# Reading a nanobody interface on a PTS EIIB domain

The target was a PTS EIIB type-2 domain-containing protein from the Terrabacteria group: MSKEIKILSVCGSGTVTSSMVANMLIDMFTDEGYSVKAVETMPSEMETICAREKFDLIAHASPISDNYGIPALSSIGLITGMGVDEFKEKALNIFHDAGK

The starting binder was a 123-residue nanobody: QLQLVESGGGLVQPGGSLRLSCEASGFTFDISTEGWYRQAPGKQRELVAFIVSDGFTYYADSVKGRFTISRDNAKNTVYLQMNSLRPEDTAIYYCAKPVYSSERFYRGRTHYWGKGTPVTVSS

Co-folded model of the target and the binder:
Amino acid sequence: MSKEIKILSVCGSGTVTSSMVANMLIDMFTDEGYSVKAVETMPSEMETICAREKFDLIAHASPISDNYGIPALSSIGLITGMGVDEFKEKALNIFHDAGK
Amino acid sequence: QLQLVESGGGLVQPGGSLRLSCEASGFTFDISTEGWYRQAPGKQRELVAFIVSDGFTYYADSVKGRFTISRDNAKNTVYLQMNSLRPEDTAIYYCAKPVYSSERFYRGRTHYWGKGTPVTVSS
């Protein structure tokens, strides 16, 4: 059974942008053999969602004020197309450090 | 061929304003994303602001509250209104547009860059 990764994808606006980033995250880590769930949200909803669910990573394209004890990485590079490999490498290190 | 042409740069005193324009031409397609970048002498190129046609915007921390990115879809033009300019804003400003490949959602991108428009903030 594939290891499961749940990612909280935070985008402050733009439903197409939010969906695009979530799909990129799913593709990126499915390529690495994970079973991936990406939950889309906006910064104002993060506290509620993080209180109810566990996440392995917060990927945020919008500024956030609190990561709620969850490792966080900026995902703006997935939108700009720059630094995508660096983002992937950092995320994989986070997953590996957590035993995934 | 798709071209991105920046304009509006120049010399300005601290506290002044400039409006940069990035006009896309020579290509007919969905223009959904564009960004402004800058490169100061001896530094790496950095993202300043980014806009997507669906309303997403992003600003670097160093420019929030001073710069505003906007888009005129009828003119295929993206603007960067730069207010309260500081000497550290001095750089060559580039407009850029990523084009996503259909091969993989996060791979296979081609980036189109403008030639840059210099901005100097000095007394």

The site comprised the target's Cys11–Gly14 loop, the following helix through Asp31, a loop around Ala61, and the stretch from Ile76 to Lys88. Numbering ran sequentially along each chain, without an antibody scheme. All complexes were modelled, and all binding outcomes were predicted from those models rather than measured. Each mutant was made from, and compared with, the best design so far, called the baseline.

## The CDR loops

The first mutant had tyrosine in place of Phe56, a CDR2 residue that lay against target Cys11, Thr17, Ala61, Ile76 and Ile79. Predicted affinity fell. The mutant could not be placed reliably on the target, so a poor fit for the added hydroxyl remained conjecture.

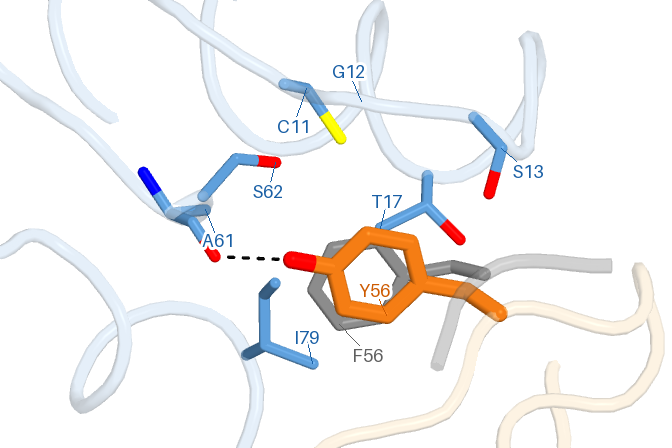
Tyrosine (orange) in place of Phe56 (gray), with target residues in blue, including Cys11, Thr17, Ala61 and Ile79. Only one of the repeated predictions is pictured each time, with dashes for its possible hydrogen bonds; a bond that most other predictions lack is treated as absent in the text.

In CDR3, aspartate was tried in place of Arg109, which touched target Met24 and Gly81 and hydrogen-bonded to the Leu78 backbone. Predicted binding was reduced. No dependable pose emerged, though a negative charge may have suited this partly acidic face poorly.

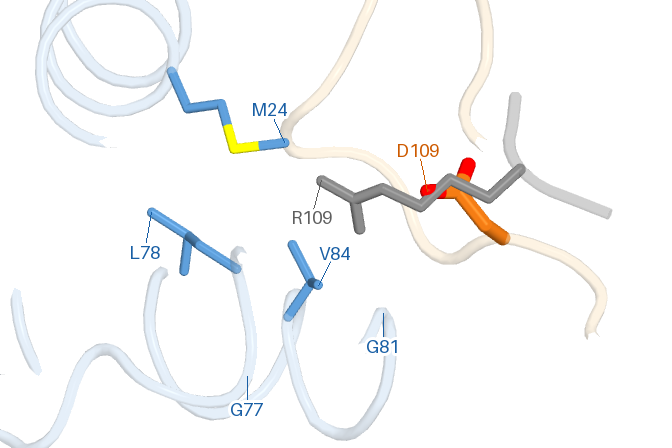
Aspartate in place of Arg109, near target Met24, Leu78 and Gly81.

Next came valine in place of Thr33, a CDR1 residue with no consistent target contact. Predicted affinity rose sharply, and this mutant became the baseline. Val33 met target Ile79 and binder Ile31 reached target Met20, while binder Phe56 left target Ile76 and binder Arg107 moved away from the like-charged target Lys88. Exchanging a hydroxyl for a methyl probably gave Ile79 a better nonpolar partner of similar size.

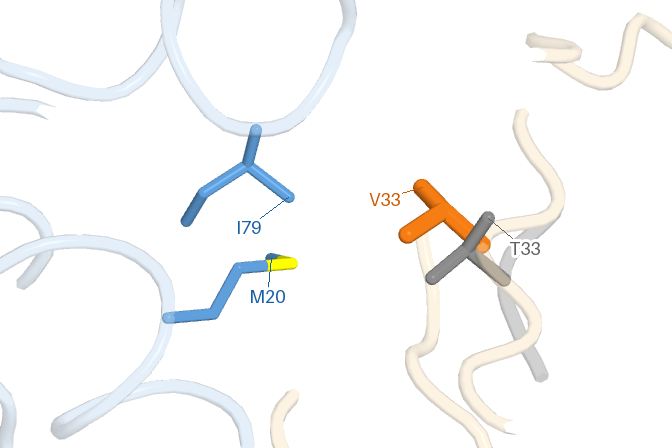
Valine in place of Thr33, with target Met20 and Ile79.

Tyrosine was then put in place of Asp54, which rested against target Gly14, Val16 and Thr17, hydrogen-bonding to the backbones of the latter two and to the Thr17 side chain. Predicted binding was greatly reduced. The pose was uncertain, but a bulky ring seemed unlikely to reproduce the carboxylate's bonds.

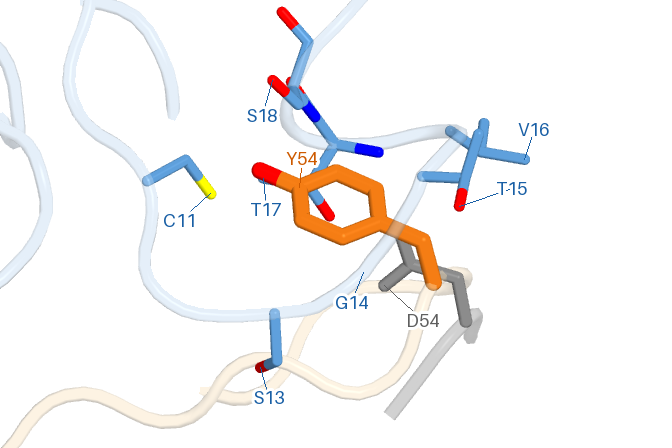
Tyrosine in place of Asp54, overlaid on the baseline pose beside target Gly14, Val16 and Thr17.

At the base of CDR3, valine went in place of Pro98, which only grazed target Ile79 and Thr80. Predicted binding improved, and Val98 joined Val33 in the baseline. Valine settled against target Thr80, binder Tyr100 reached target Met20, and binder His111 bonded to the target's Gly81 backbone. Binder Ile31, Asp54 and Phe56 lost packing against target Met20, Thr17 and Ile79, respectively. Removing proline's constraint may have let CDR3 seat more comfortably.

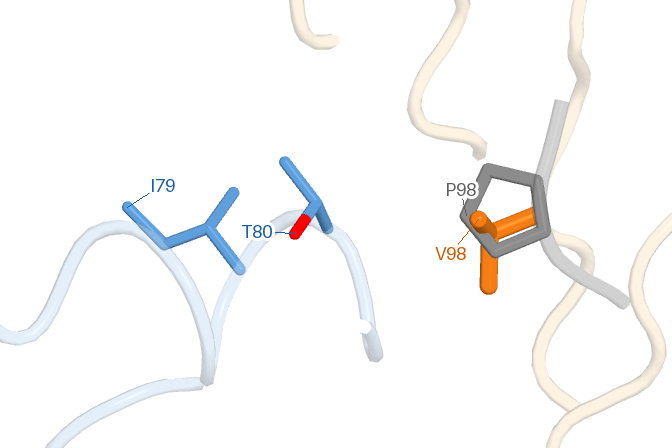
Valine in place of Pro98, with target Ile79 and Thr80.

Another mutant carried tyrosine in place of Phe105, whose ring covered target Met20 and Met24. Predicted binding was essentially unchanged, and phenylalanine stayed. Tyrosine kept both contacts and added target Asn23, suggesting that the shared ring did the useful work.

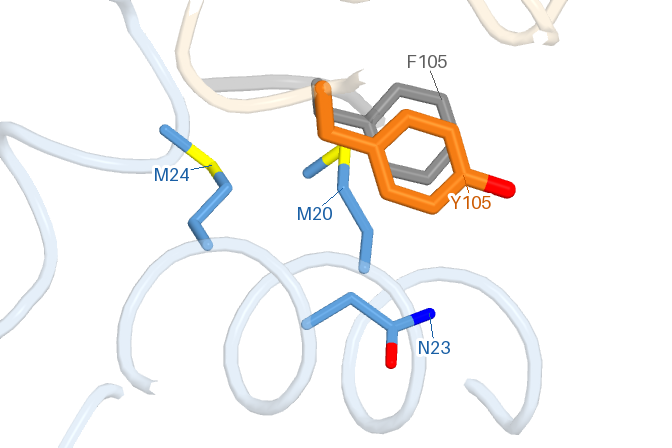
Tyrosine in place of Phe105, with target Met20, Asn23 and Met24.

## Along CDR2

Asparagine was tested in place of Asp54, which still touched target Gly14 and Val16 and bonded to Val16 and Thr17. Predicted affinity fell steeply. Asparagine kept the Val16 contact and the bond to the Thr17 side chain but lost the backbone bonds, and binder Phe56 parted from target Cys11, Thr17 and Ala61. The first turn of a helix exposes backbone NH groups that welcome an anion, which probably explained why a neutral amide could not stand in.

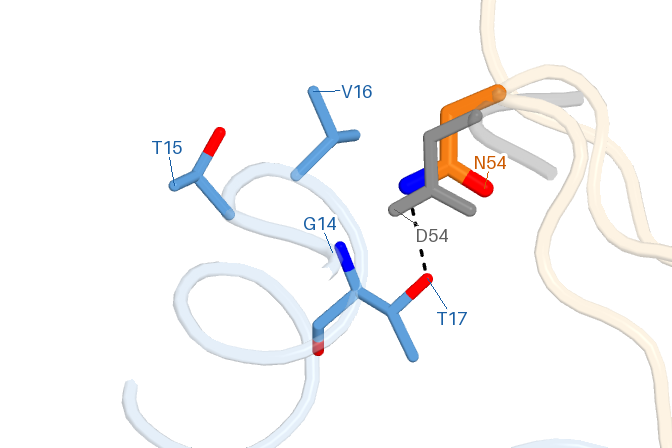
Asparagine in place of Asp54, beside target Gly14 through Thr17.

Isoleucine in place of Thr57 altered a position without lasting target contact. Predicted affinity stayed about level, and the baseline was kept. Although binder Phe56 regained target Ile79, isoleucine found no steady partner, which likely made its chemistry unimportant.

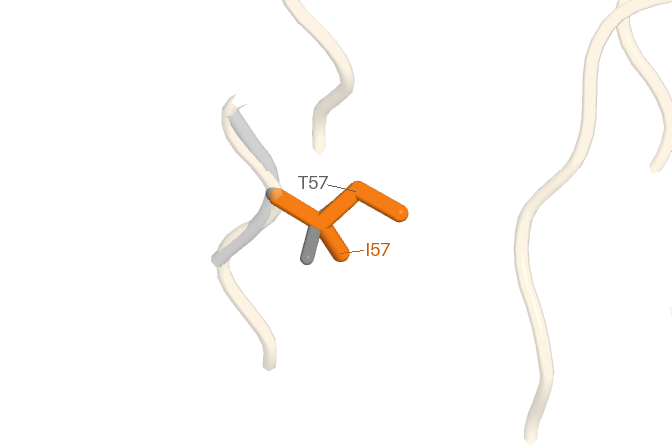
Isoleucine in place of Thr57, with no target residue near enough to draw.

Methionine was put in place of Phe50, which lay against target Ile76, Ile79 and Thr80. The substitution reduced predicted binding. Methionine reached the same residues, and binder Phe56 even gained target Ile76 and Ile79, so the contacts did not explain the loss. A rigid ring may have fitted better than a flexible chain.

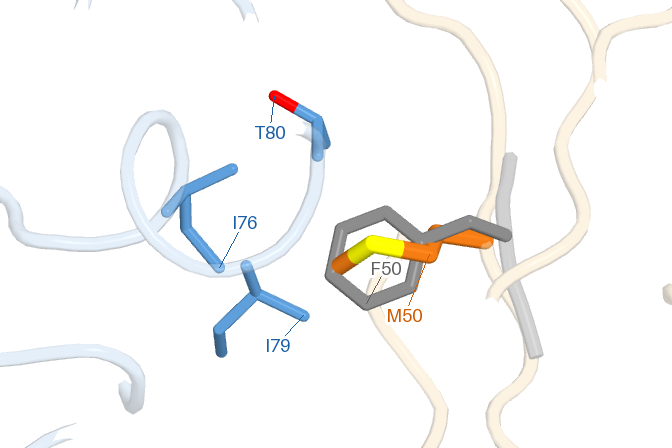
Methionine in place of Phe50, with target Ile76, Ile79 and Thr80.

## Around the target's Gly81 and Gly14 loops

Asparagine went in place of Arg109, which by now contacted only target Gly81. Predicted affinity rose, and Asn109 was carried forward. It merely brushed Gly81, but binder Tyr100 took over from binder His111 in bonding to that residue's backbone. Binder Arg104 replaced Arg107 in a salt bridge with target Asp31, and binder Phe56 regained target Ile79. The benefit therefore seemed indirect, perhaps through a resettling of CDR3.

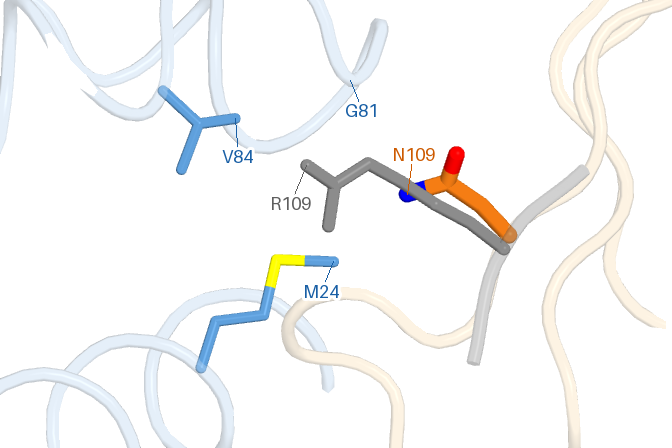
Asparagine in place of Arg109, near target Met24, Gly81 and Val84.

On this baseline, tyrosine was again tried in place of Asp54, which touched target Gly14, Val16 and Thr17 with its hydrogen bonds intact. The fall in predicted affinity was large. Tyrosine retained only the Val16 contact, and binder Phe56 lost target Ile79, supporting the inference that this helix end favored a compact anion.

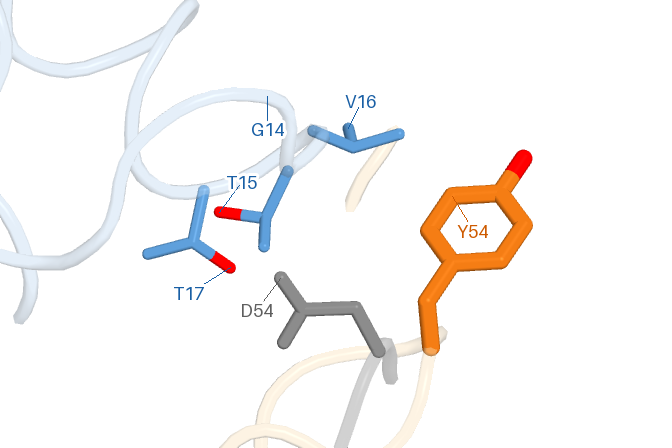
Tyrosine in place of Asp54, beside target Gly14 through Thr17.

Alanine in place of Val52 shortened a side chain that lightly touched target Thr17 and Ile79. Predicted binding was about the same, and valine remained. Alanine just brushed Thr17, so the missing methyl groups had probably contributed little.

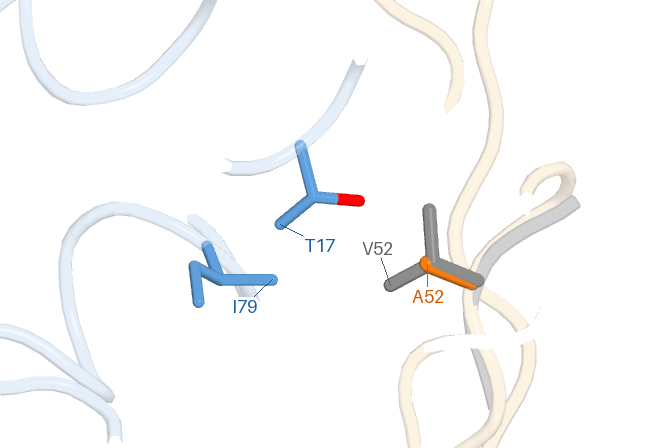
Alanine in place of Val52, with target Thr17 and Ile79.

## Across the target's Ile76–Met82 stretch

Serine was introduced in place of Phe56, then nestled among target Cys11, Thr17, Ala61 and Ile79. Predicted binding was much reduced. Serine hydrogen-bonded to Thr17, but the ring's packing vanished, binder Asp54 lost its bond to the target's Val16 backbone, and CDR3's polar contacts shifted. A small polar group apparently could not replace the buried ring.

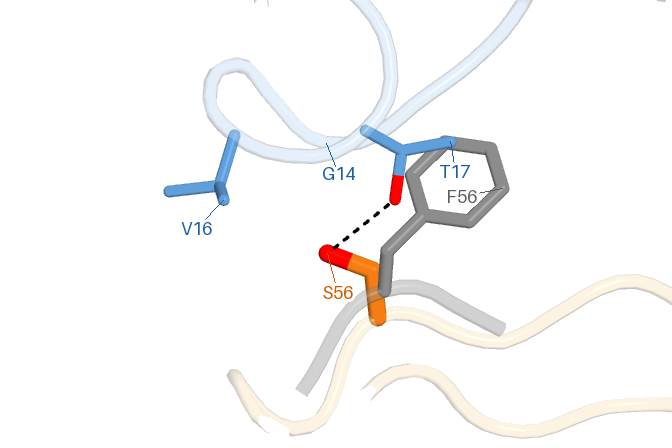
Serine in place of Phe56, with the earlier binder overlaid on the new pose near target Gly14, Val16 and Thr17.

Lysine was tried in place of Tyr58, which leaned on target Ile76. Predicted affinity fell a long way. Lysine still touched Ile76, but binder Arg107 lost a salt bridge with target Asp85, and binder His111 switched its backbone bond from target Thr80 to Gly81. A flexible, charged chain probably covered isoleucine less well than a ring, though the local contacts did not explain so large a drop.

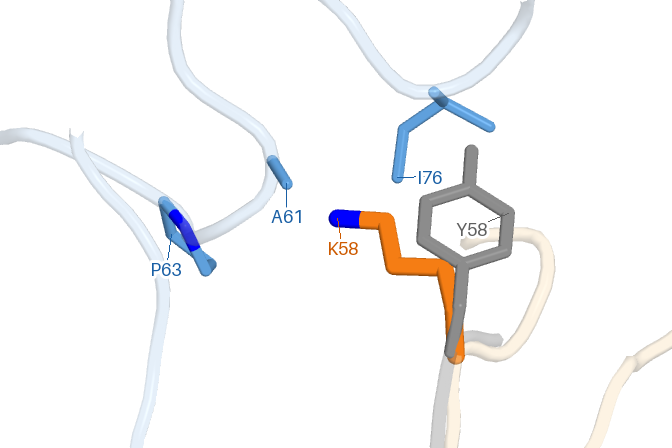
Lysine in place of Tyr58, with target Ala61, Pro63 and Ile76.

Asparagine in place of Phe56 changed the residue facing target Cys11, Thr17, Ala61 and Ile79. Predicted binding was strongly reduced. Only a hydrogen bond to Thr17 replaced that packing. Despite gains elsewhere, including binder Leu47 against target Thr80, CDR3 gave up several polar contacts. As with serine, losing the nonpolar ring was the likely cause.

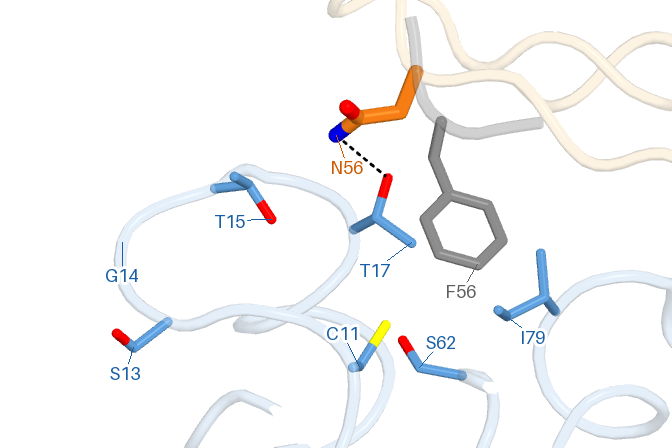
Asparagine in place of Phe56, near target Cys11, Thr17 and Ile79.

Serine went in place of Asn109, which skimmed target Gly81. Predicted affinity fell, so asparagine stayed. Serine touched Gly81 just as faintly, and binder His111 gained target Met82, while binder Phe56 and Arg107 lost target Ile79 and Asp85, respectively. Direct contacts did not explain the preference, which again appeared to act through other residues.

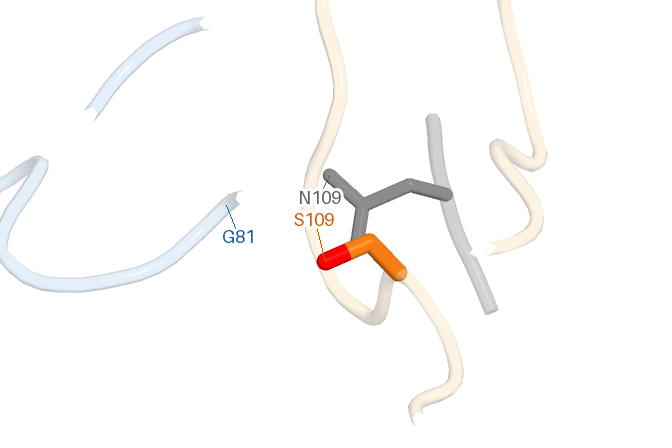
Serine in place of Asn109, with target Gly81.

## The whole interface

The best design combined Val33, Val98 and Asn109, with a confidently modelled interface and predicted binding far better than at the start. Its sequence was: QLQLVESGGGLVQPGGSLRLSCEASGFTFDISVEGWYRQAPGKQRELVAFIVSDGFTYYADSVKGRFTISRDNAKNTVYLQMNSLRPEDTAIYYCAKVVYSSERFYRGNTHYWGKGTPVTVSS

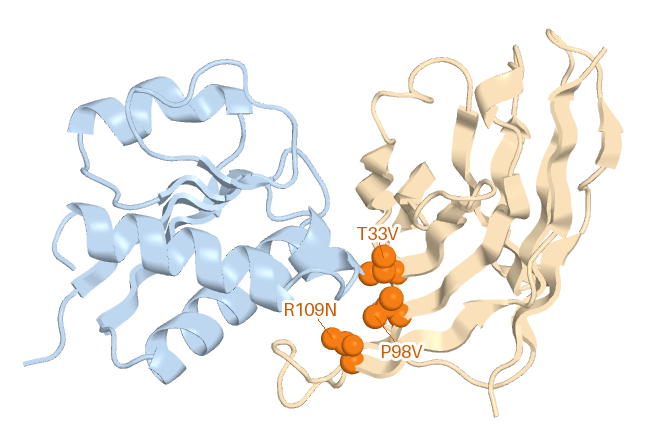
The final complex, with the target pale blue, the binder pale orange, and binder Val33, Val98 and Asn109 as orange spheres.

The predictions favored a binder with aspartate at 54, capping the target helix at Val16 and Thr17, and phenylalanine at 56, against target Cys11, Ala61 and Ile79. Over target Ile76, Ile79 and Thr80, they preferred aromatic rings at binder positions 50 and 58 and valines at 33 and 98. At 109 they favored asparagine, although it made little contact.

In the final model, binder Tyr100, Phe105 and Tyr106 covered the target's methionine-rich helix, binder Arg104 and Arg107 paired with target aspartates, and framework Tyr37 and Trp113 met target Met82. Of these positions only 105 was varied, and it accepted tyrosine, much as 52 accepted alanine and 57 isoleucine.

The changes to avoid, by these predictions, were neutralizing or enlarging Asp54, adding polarity at 56, exchanging the rings at 50 and 58 for flexible chains, and putting aspartate or serine at 109.